# A minibinder against a redoxin domain

The starting design was a 63-residue minibinder, which laid an N-terminal loop and two helices across a redoxin domain-containing protein from an Anaerolineae bacterium. All structures and binding effects here were computed, not measured, and may be mistaken.

Target sequence: MIFPTVGGENLSGQTYILPYGLEGEFNLLMIAFEPAQQFLVRTWLPLLGQLADQYTHFRYYQLPTLNRFGEDRRTFIDQAMRRGISDPNLRDQVITLYLDKAAFCQTLNIRGESTIYLLLIDHEGIIHWRTEGIATQHKKDDLATTVERLFQNQDTFPWEI

Starting binder: FYWPIKSISERVRALKVFLRNLFRENDDGDADKVYEFAREYFPDMDEELFDEAFEEVKEEFSQ

This is the structural model for those sequences.
Amino acid sequence: MIFPTVGGENLSGQTYILPYGLEGEFNLLMIAFEPAQQFLVRTWLPLLGQLADQYTHFRYYQLPTLNRFGEDRRTFIDQAMRRGISDPNLRDQVITLYLDKAAFCQTLNIRGESTIYLLLIDHEGIIHWRTEGIATQHKKDDLATTVERLFQNQDTFPWEI
Amino acid sequence: FYWPIKSISERVRALKVFLRNLFRENDDGDADKVYEFAREYFPDMDEELFDEAFEEVKEEFSQ
Repeated sequence: MIFPTVGGENLSGQTYILPYGLEGEFNLLMIAFEPAQQFLVRTWLPLLGQLADQYTHFRYYQLPTLNRFGEDRRTFIDQAMRRGISDPNLRDQVITLYLDKAAFCQTLNIRGESTIYLLLIDHEGIIHWRTEGIATQHKKDDLATTVERLFQNQDTFPWEI
Repeated sequence: FYWPIKSISERVRALKVFLRNLFRENDDGDADKVYEFAREYFPDMDEELFDEAFEEVKEEFSQ
């Protein structure tokens, strides 16, 4: 499965064309549909921070995913989210998506908006790992193992030098 | 989402969303672990409101 090409803007005003504009070689995307879900996202942040500290080319992003609105309403929503964030580095990692949400979810086999979705993708948009919902220990271990394996596979073996 | 959650009713709703996701993943059926975990993420929630939301969601999953 391949992540669709979608445009977005982070809360610092930088424009992205996903998946290609993401900064990591492997990028963890957290798709959320409403403000109430921010506490679900928080259960993942300690692990994601540790992985980003350990792997220079691992990045993670939060993707508030909303239907298209007029420009005034988009600006209001983005400003409200920016006001909720005091850390400018956190503003950089929040990329708002305003799109045809039903089509986007259908493409990604997202069957409901009652939870969050996590997708680990490469720069071509290939999904290497996915999960949904709250960060249980099993899911966290599974992600950490997957990230480790992906970066080990990028290393040059000694016989190839 | 980092939208400020200002009202009591919005915070209770966010807690219930969290609890439903947590109970859905509760493989061993240990409701006390669900309670303790959720309390960690909502430490400033009034205890009476928290406990009421917890029992409501727990009942939803007791079918």

In the binder's loop, Phe1 lay against target Ala32, Gln38 and Pro64, while the backbone of Trp3 hydrogen-bonded to target Gln38. The first helix set Phe18 among target Phe39, Leu40, Thr43 and Ile134. Along that helix, Arg13 formed a salt bridge with target Glu34, Asn21 hydrogen-bonded to target Thr115, and Glu25 paired with target Lys139. From the second helix, Phe37 and Tyr41 flanked target Thr43.

Each variant carried several substitutions in the binder and was compared with the incumbent, the best design up to that point.

## The helices and the surface around target Ile134

With P4E, L22Y, E25R and F37I, the modelled interface deteriorated sharply, and no reliable pose emerged. Binder Leu22, Glu25 and Phe37 had all touched target Ile134. Arginine at position 25 would also bring a positive charge toward target Lys139, a plausible source of trouble.

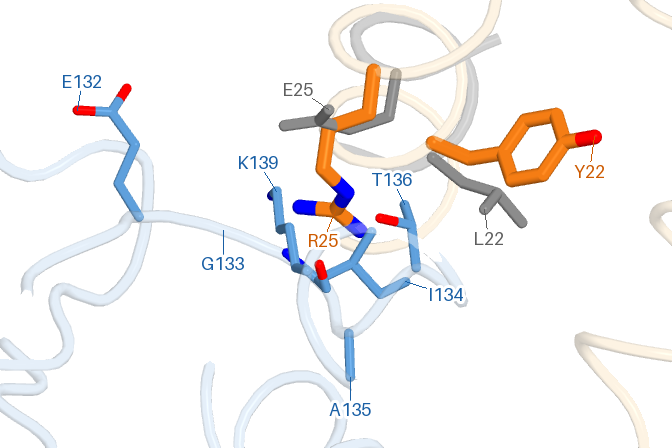
E25R and L22Y laid onto the earlier pose near target Ile134, Thr136 and Lys139, with old side chains gray, new ones orange and target residues blue. In every panel, a dashed line is a polar contact in that particular model; the text follows the consensus of the predictions, so the two can differ.

Y2F, R13L, E25L and F37L were together predicted to weaken binding greatly. The binder could not be placed with confidence, so any explanation rested on the old contacts: leucines could not maintain the salt bridges to target Glu34 and Lys139.

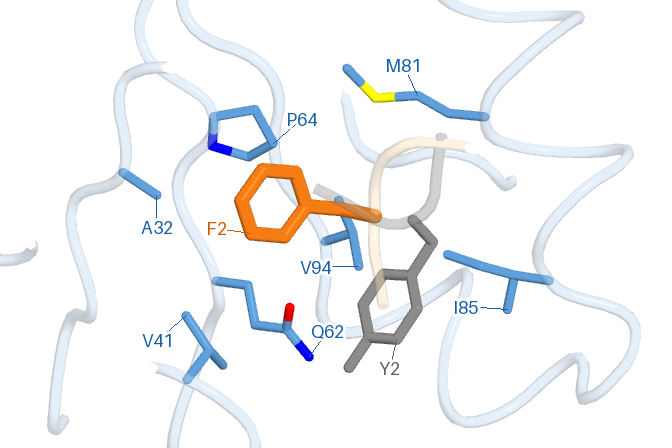
Y2F near target Gln62, Pro64, Met81 and Ile85.

The variant combining F18V, R24F, F37W and F42I brought a steep deterioration in the modelled interface. Binder Val18 kept target Phe39 but no longer reached Leu40, Thr43 or Ile134, and binder Trp37 made no lasting contact. Valine was probably too short to span the surface that a phenyl ring had covered.

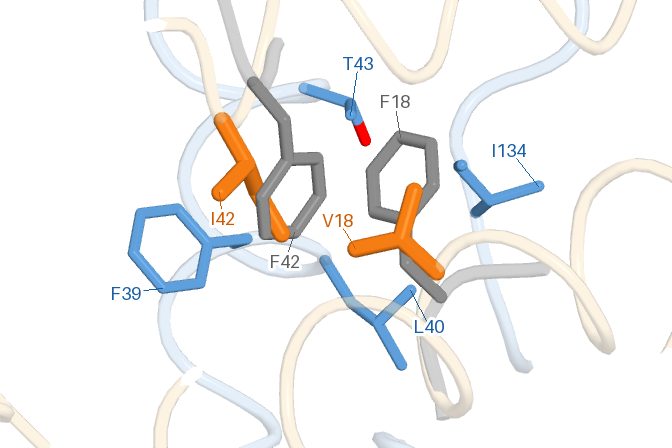
F18V and F42I with target Phe39, Leu40, Thr43 and Ile134.

F1R, N21Q, E25Y and Y41N were predicted to weaken binding. Binder Arg1 left target Ala32 and Pro64 and settled near the like charge of target Arg42, while binder Tyr25 lay against target Lys139 without a salt bridge. Binder Gln21 gained a hydrogen bond to the backbone of target Ile134, apparently too little to compensate.

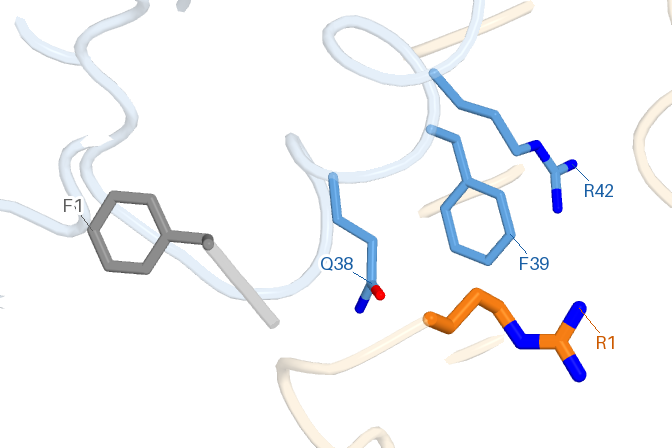
F1R near target Gln38, Phe39 and Arg42, with the old binder laid onto the new pose.

Exchanging ring types through F37Y and Y41F left the modelled interface about level, and the incumbent stayed. Both binder rings kept their neighbours, and Tyr37 added a hydrogen bond to the backbone of target Ala135. The hydroxyl at binder position 41 seemed dispensable.

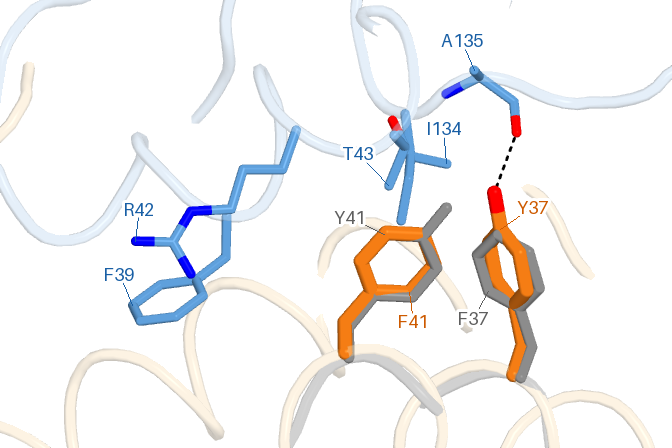
F37Y and Y41F beside target Arg42, Thr43, Ile134 and Ala135.

P4G, I5M, F18A and E25P led to a large predicted weakening of binding, with no dependable pose. Alanine stripped the ring from binder position 18. Proline removed the charge facing target Lys139 and, lacking a backbone amide hydrogen, may also have disturbed the helix.

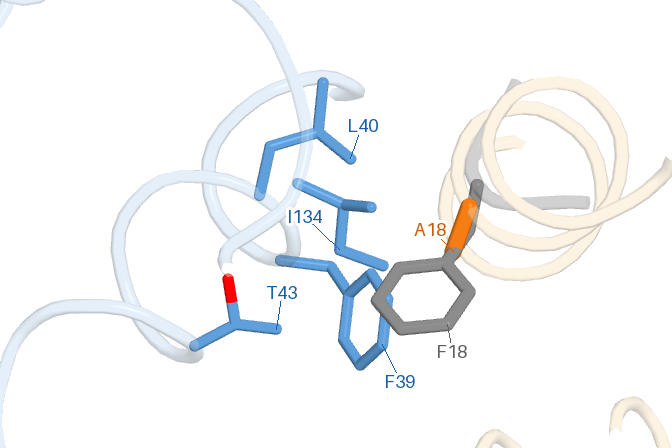
F18A opposite target Phe39, Leu40, Thr43 and Ile134.

For Y2F, N21F, L22A and E25K, the modelled interface deteriorated severely and the binder's placement was uncertain. Phenylalanine could not supply the hydrogen bond from binder Asn21 to target Thr115, and binder Lys25 would face another lysine, target Lys139. Either change might have contributed.

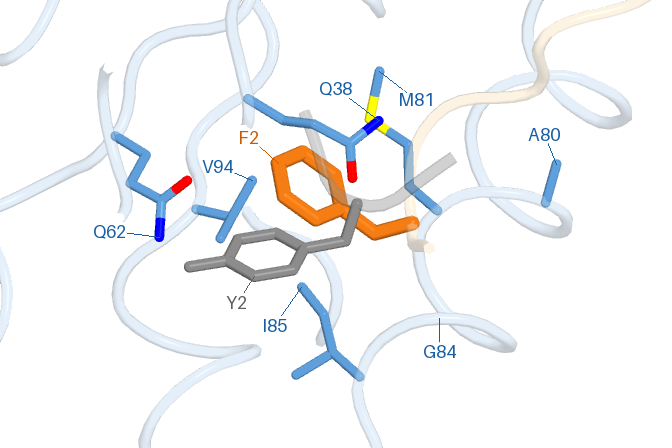
Y2F among target Gln38, Gln62, Met81 and Ile85.

## The loop and helix contacts around target Glu34 and Pro35

W3F, P4S, L22Q and F37L were predicted to weaken binding substantially. Binder Phe3 kept the backbone bond to target Gln38 and lay against target Pro35, Ile77, Ala80 and Met81. Binder Gln22 still touched target Ile134, although Leu37 withdrew from the interface. These contacts did not readily explain so large a loss.

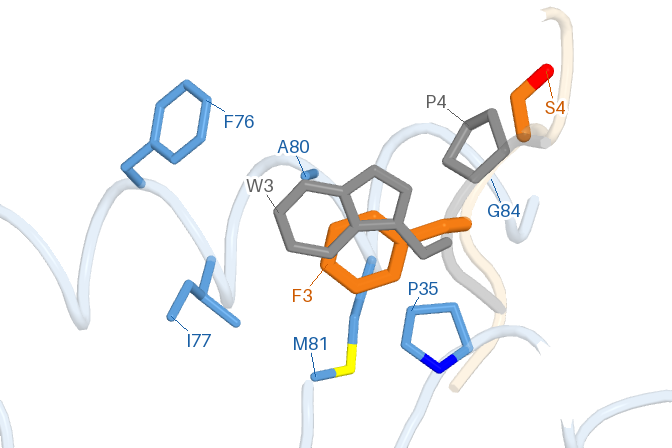
W3F and P4S near target Pro35, Ile77, Ala80 and Met81.

The pair R13H and F37L made essentially no difference to predicted binding and was not adopted. Binder His13 replaced the salt bridge to target Glu34 with a hydrogen bond and close packing, while Leu37 again lost touch with the target. Neither the charge at position 13 nor the ring at 37 looked essential, though opposing effects could have cancelled.

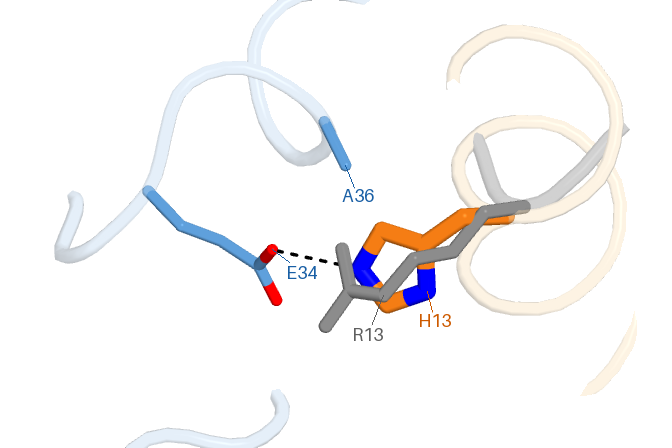
R13H beside target Glu34 and Ala36.

Under I5M and Y41L, the modelled interface deteriorated markedly. Binder Met5 traded target Phe39 for Ala36. Binder Leu41 only grazed target Thr43 and lost Arg42, and binder Phe37 slipped off target Ile134. A flat ring at position 41 may have supported this edge better than a branched side chain.

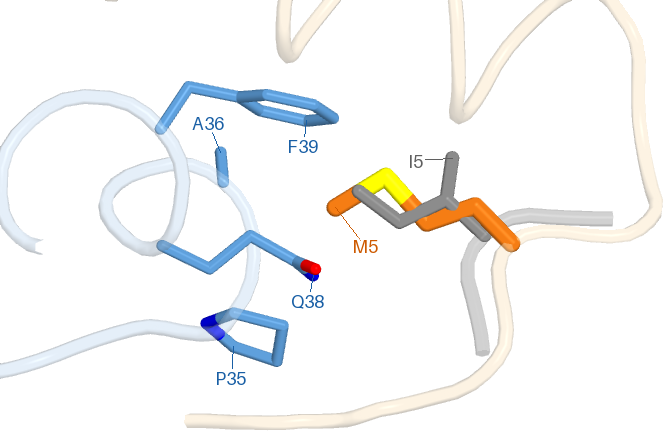
I5M near target Pro35, Ala36, Gln38 and Phe39.

## The first helix and its neighbouring aromatics

R13Y with E25D was predicted to strengthen binding, and this variant became the incumbent. Binder Tyr13 hydrogen-bonded to target Glu34 and rested against both Glu34 and Ala36. The shorter Asp25 kept the salt bridge to target Lys139 and added a hydrogen bond to the backbone of target Ile134. Each substitution thus retained a polar partner while gaining something, and the credit could not be divided.

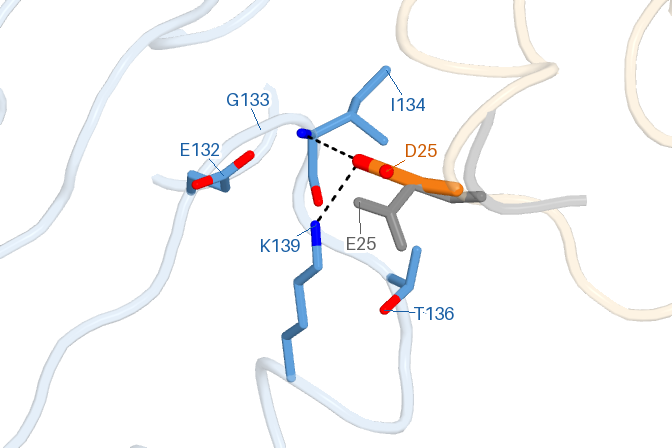
E25D beside target Gly133, Ile134, Thr136 and Lys139.

From that incumbent, D25N and Y41W caused a large deterioration of the modelled interface. Neutral Asn25 made only a hydrogen bond to target Lys139 and lost its bond to the backbone of target Ile134. Binder Trp41 still covered target Arg42 and Thr43. The missing charge was a likely cause, although the larger ring could not be excluded.

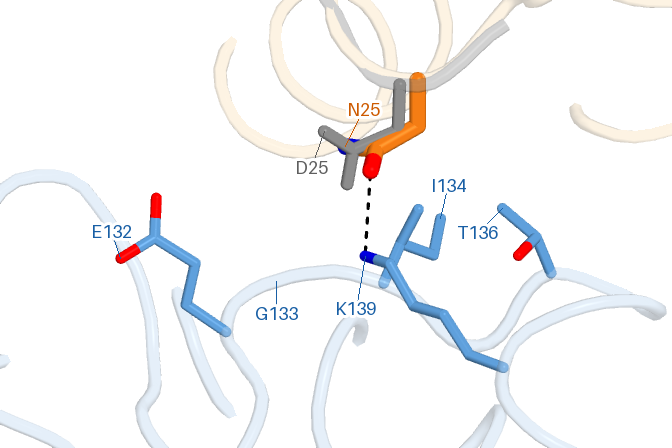
D25N near target Ile134, Thr136 and Lys139.

Adding hydroxyls through F1Y and F18Y was predicted to weaken binding considerably. Binder Tyr1 kept its neighbours and extended to target Leu66 and Met81. Binder Tyr18, however, held only target Phe39, and binder Phe37 lost target Thr43 and Ile134. This suggested that the largely nonpolar site around position 18 accommodated a hydroxyl poorly.

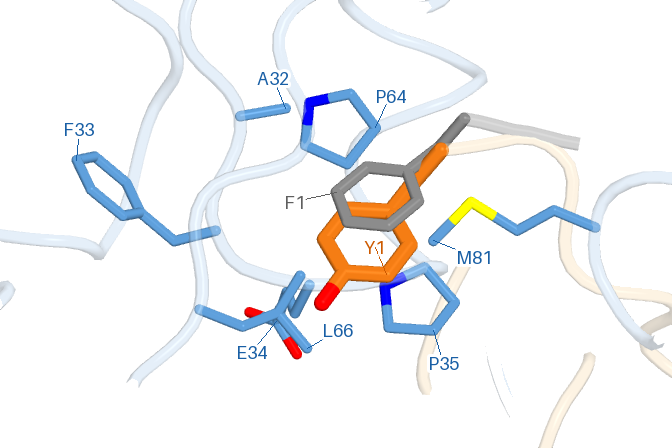
F1Y among target Ala32, Phe33, Pro35, Pro64, Leu66 and Met81.

## The N-terminal loop

With Y2N, W3I, I5P and I8E, the modelled interface improved, and all four substitutions passed into the new incumbent. Binder Asn2 retained only target Ile85, whereas Ile3 preserved contact with target Pro35, Ala80 and Met81 and the backbone bond to Gln38. Binder Pro5 settled against target Phe39, Pro4 reached target Gly84, and Glu8 stayed clear of the interface. The contacts alone did not account for the gain; proline may have stiffened the loop in a useful shape.

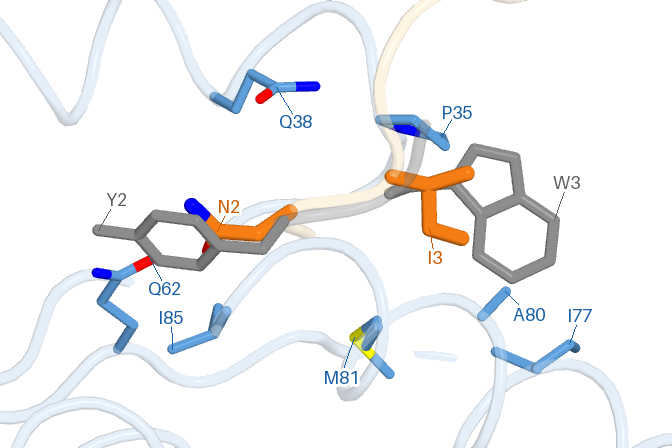
Y2N and W3I near target Pro35, Gln38, Met81 and Ile85.

Predicted binding weakened with F1I, P5K, R24K and D27E. The pose shifted, binder Ile1 and Lys5 made no stable contacts, and Ile3 lost target Pro35 and Gln38. Binder Phe1 had occupied a pocket lined by target Ala32 through Pro35, Pro64 and Leu66, so losing that ring, or the proline, plausibly released the loop.

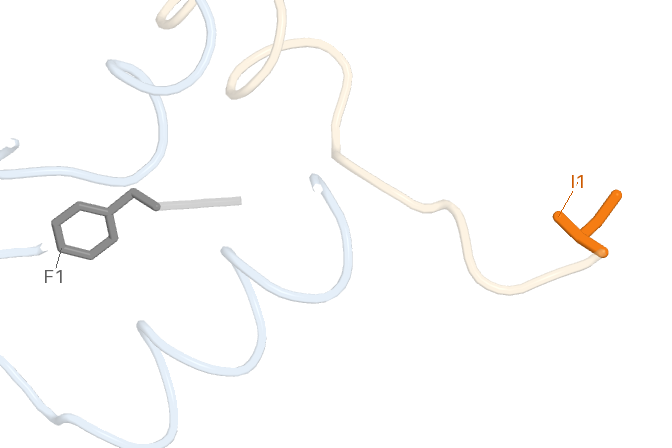
F1I, with the old binder laid onto the new pose and no target residues drawn.

F1M, I3L, V17L and F37A made the modelled interface deteriorate heavily. Binder Met1 left the pocket and merely brushed target Gly84, Leu3 lost the backbone bond to target Gln38, and Ala37 reached nothing. Binder Leu17 moved from target Ala36 to Gln37 and Leu40. Hydrophobicity alone seemed insufficient to hold the loop in place.

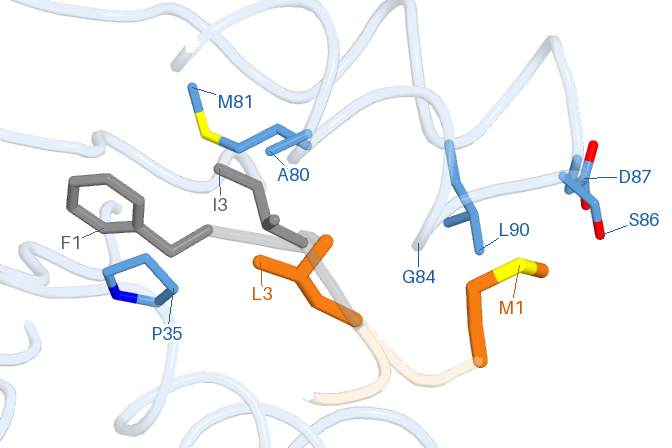
F1M and I3L near target Pro35, Ala80, Met81 and Gly84, with the old binder laid onto the new pose.

## Binder contacts along target Pro35 to Thr43

A major weakening of binding was predicted for P5E, F18H, R24K and D27E, which yielded no trustworthy pose. Binder Arg24 and Asp27 had only skimmed the target. The likelier costs were a polar histidine facing target Leu40 and Ile134, and a glutamate where proline had met target Phe39.

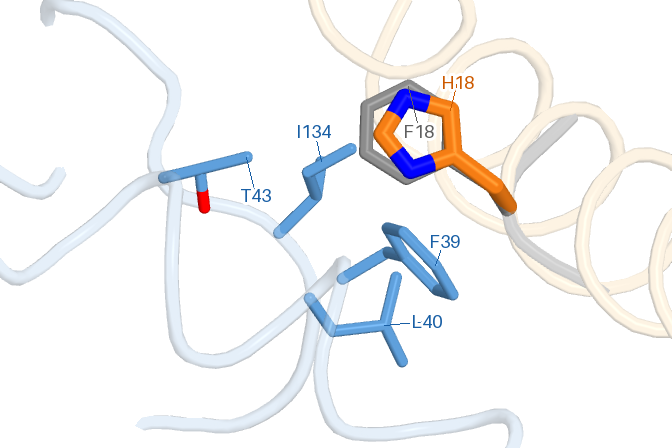
F18H laid onto the earlier pose, with target Phe39, Leu40, Thr43 and Ile134.

The modelled interface also deteriorated drastically with N2D, F18Y, R24F and D25P, leaving the binding position unresolved. This variant again put a hydroxyl at binder position 18. It also removed the carboxylate that had engaged target Lys139 and the backbone of Ile134, so several causes were possible.

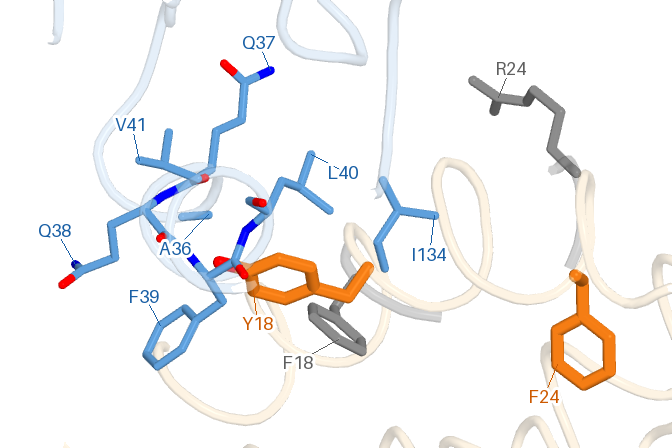
F18Y and R24F laid onto the earlier pose, near target Ala36, Phe39, Leu40 and Ile134.

F1H, P5E, Y13L and N21S were predicted to weaken binding greatly. The binder shifted, His1 and Glu5 disengaged, and Ile3 lost its bond to target Gln38. Binder Leu13 could not hydrogen-bond to target Glu34, while Ser21 exchanged bonds to target Ser114 and Thr115 for one to the backbone of Ile134. With both loop and helix altered, no single substitution could be blamed.

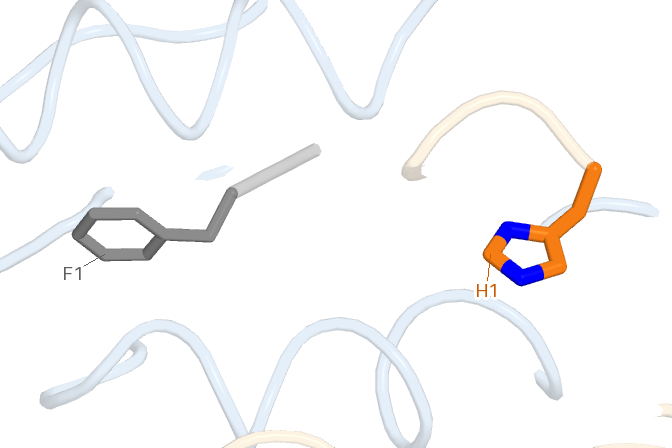
F1H, with the old binder laid onto the new pose and no target residues drawn.

## What the target asks of a binder

The best design carried R13Y and E25D together with Y2N, W3I, I5P and I8E. Its interface was modelled with confidence, and it was predicted to bind more strongly than the starting design.

Final binder: FNIPPKSESERVYALKVFLRNLFRDNDDGDADKVYEFAREYFPDMDEELFDEAFEEVKEEFSQ

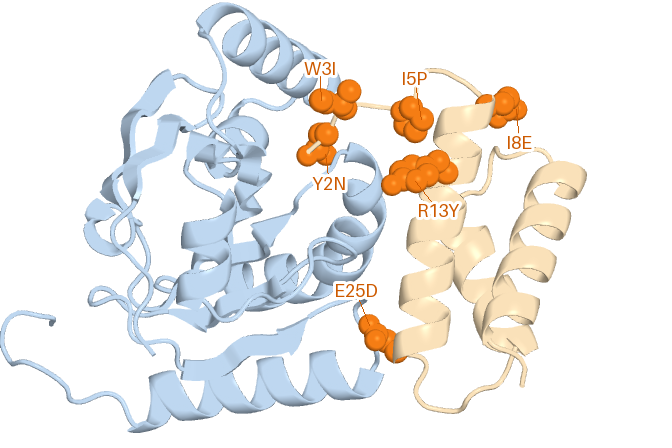
The final complex, with the target pale blue, the binder pale orange and side chains that differ from the start as orange spheres.

Because substitutions always came in groups, the preferences at individual positions remained inferences. The predictions favored phenylalanine at binder position 1, in the pocket by target Pro64, and at position 18, between target Phe39 and Ile134. Behind Phe1, they favored a compact loop with Ile3 and Pro5, bonded through its backbone to target Gln38.

Along the first helix, they favored Tyr13 to cover and hydrogen-bond target Glu34, Asn21 to bond with target Ser114 and Thr115, and Leu22 against target Ile134. Position 25 did best with a short acid facing target Lys139. Tyrosine or phenylalanine suited binder position 41, beside target Arg42 and Thr43, while position 37 appeared more forgiving.

The predictions argued against neutral or positive side chains at binder position 25, smaller or more polar ones at 18, and giving up Phe1. Extra contacts elsewhere did not rescue variants that disturbed those positions.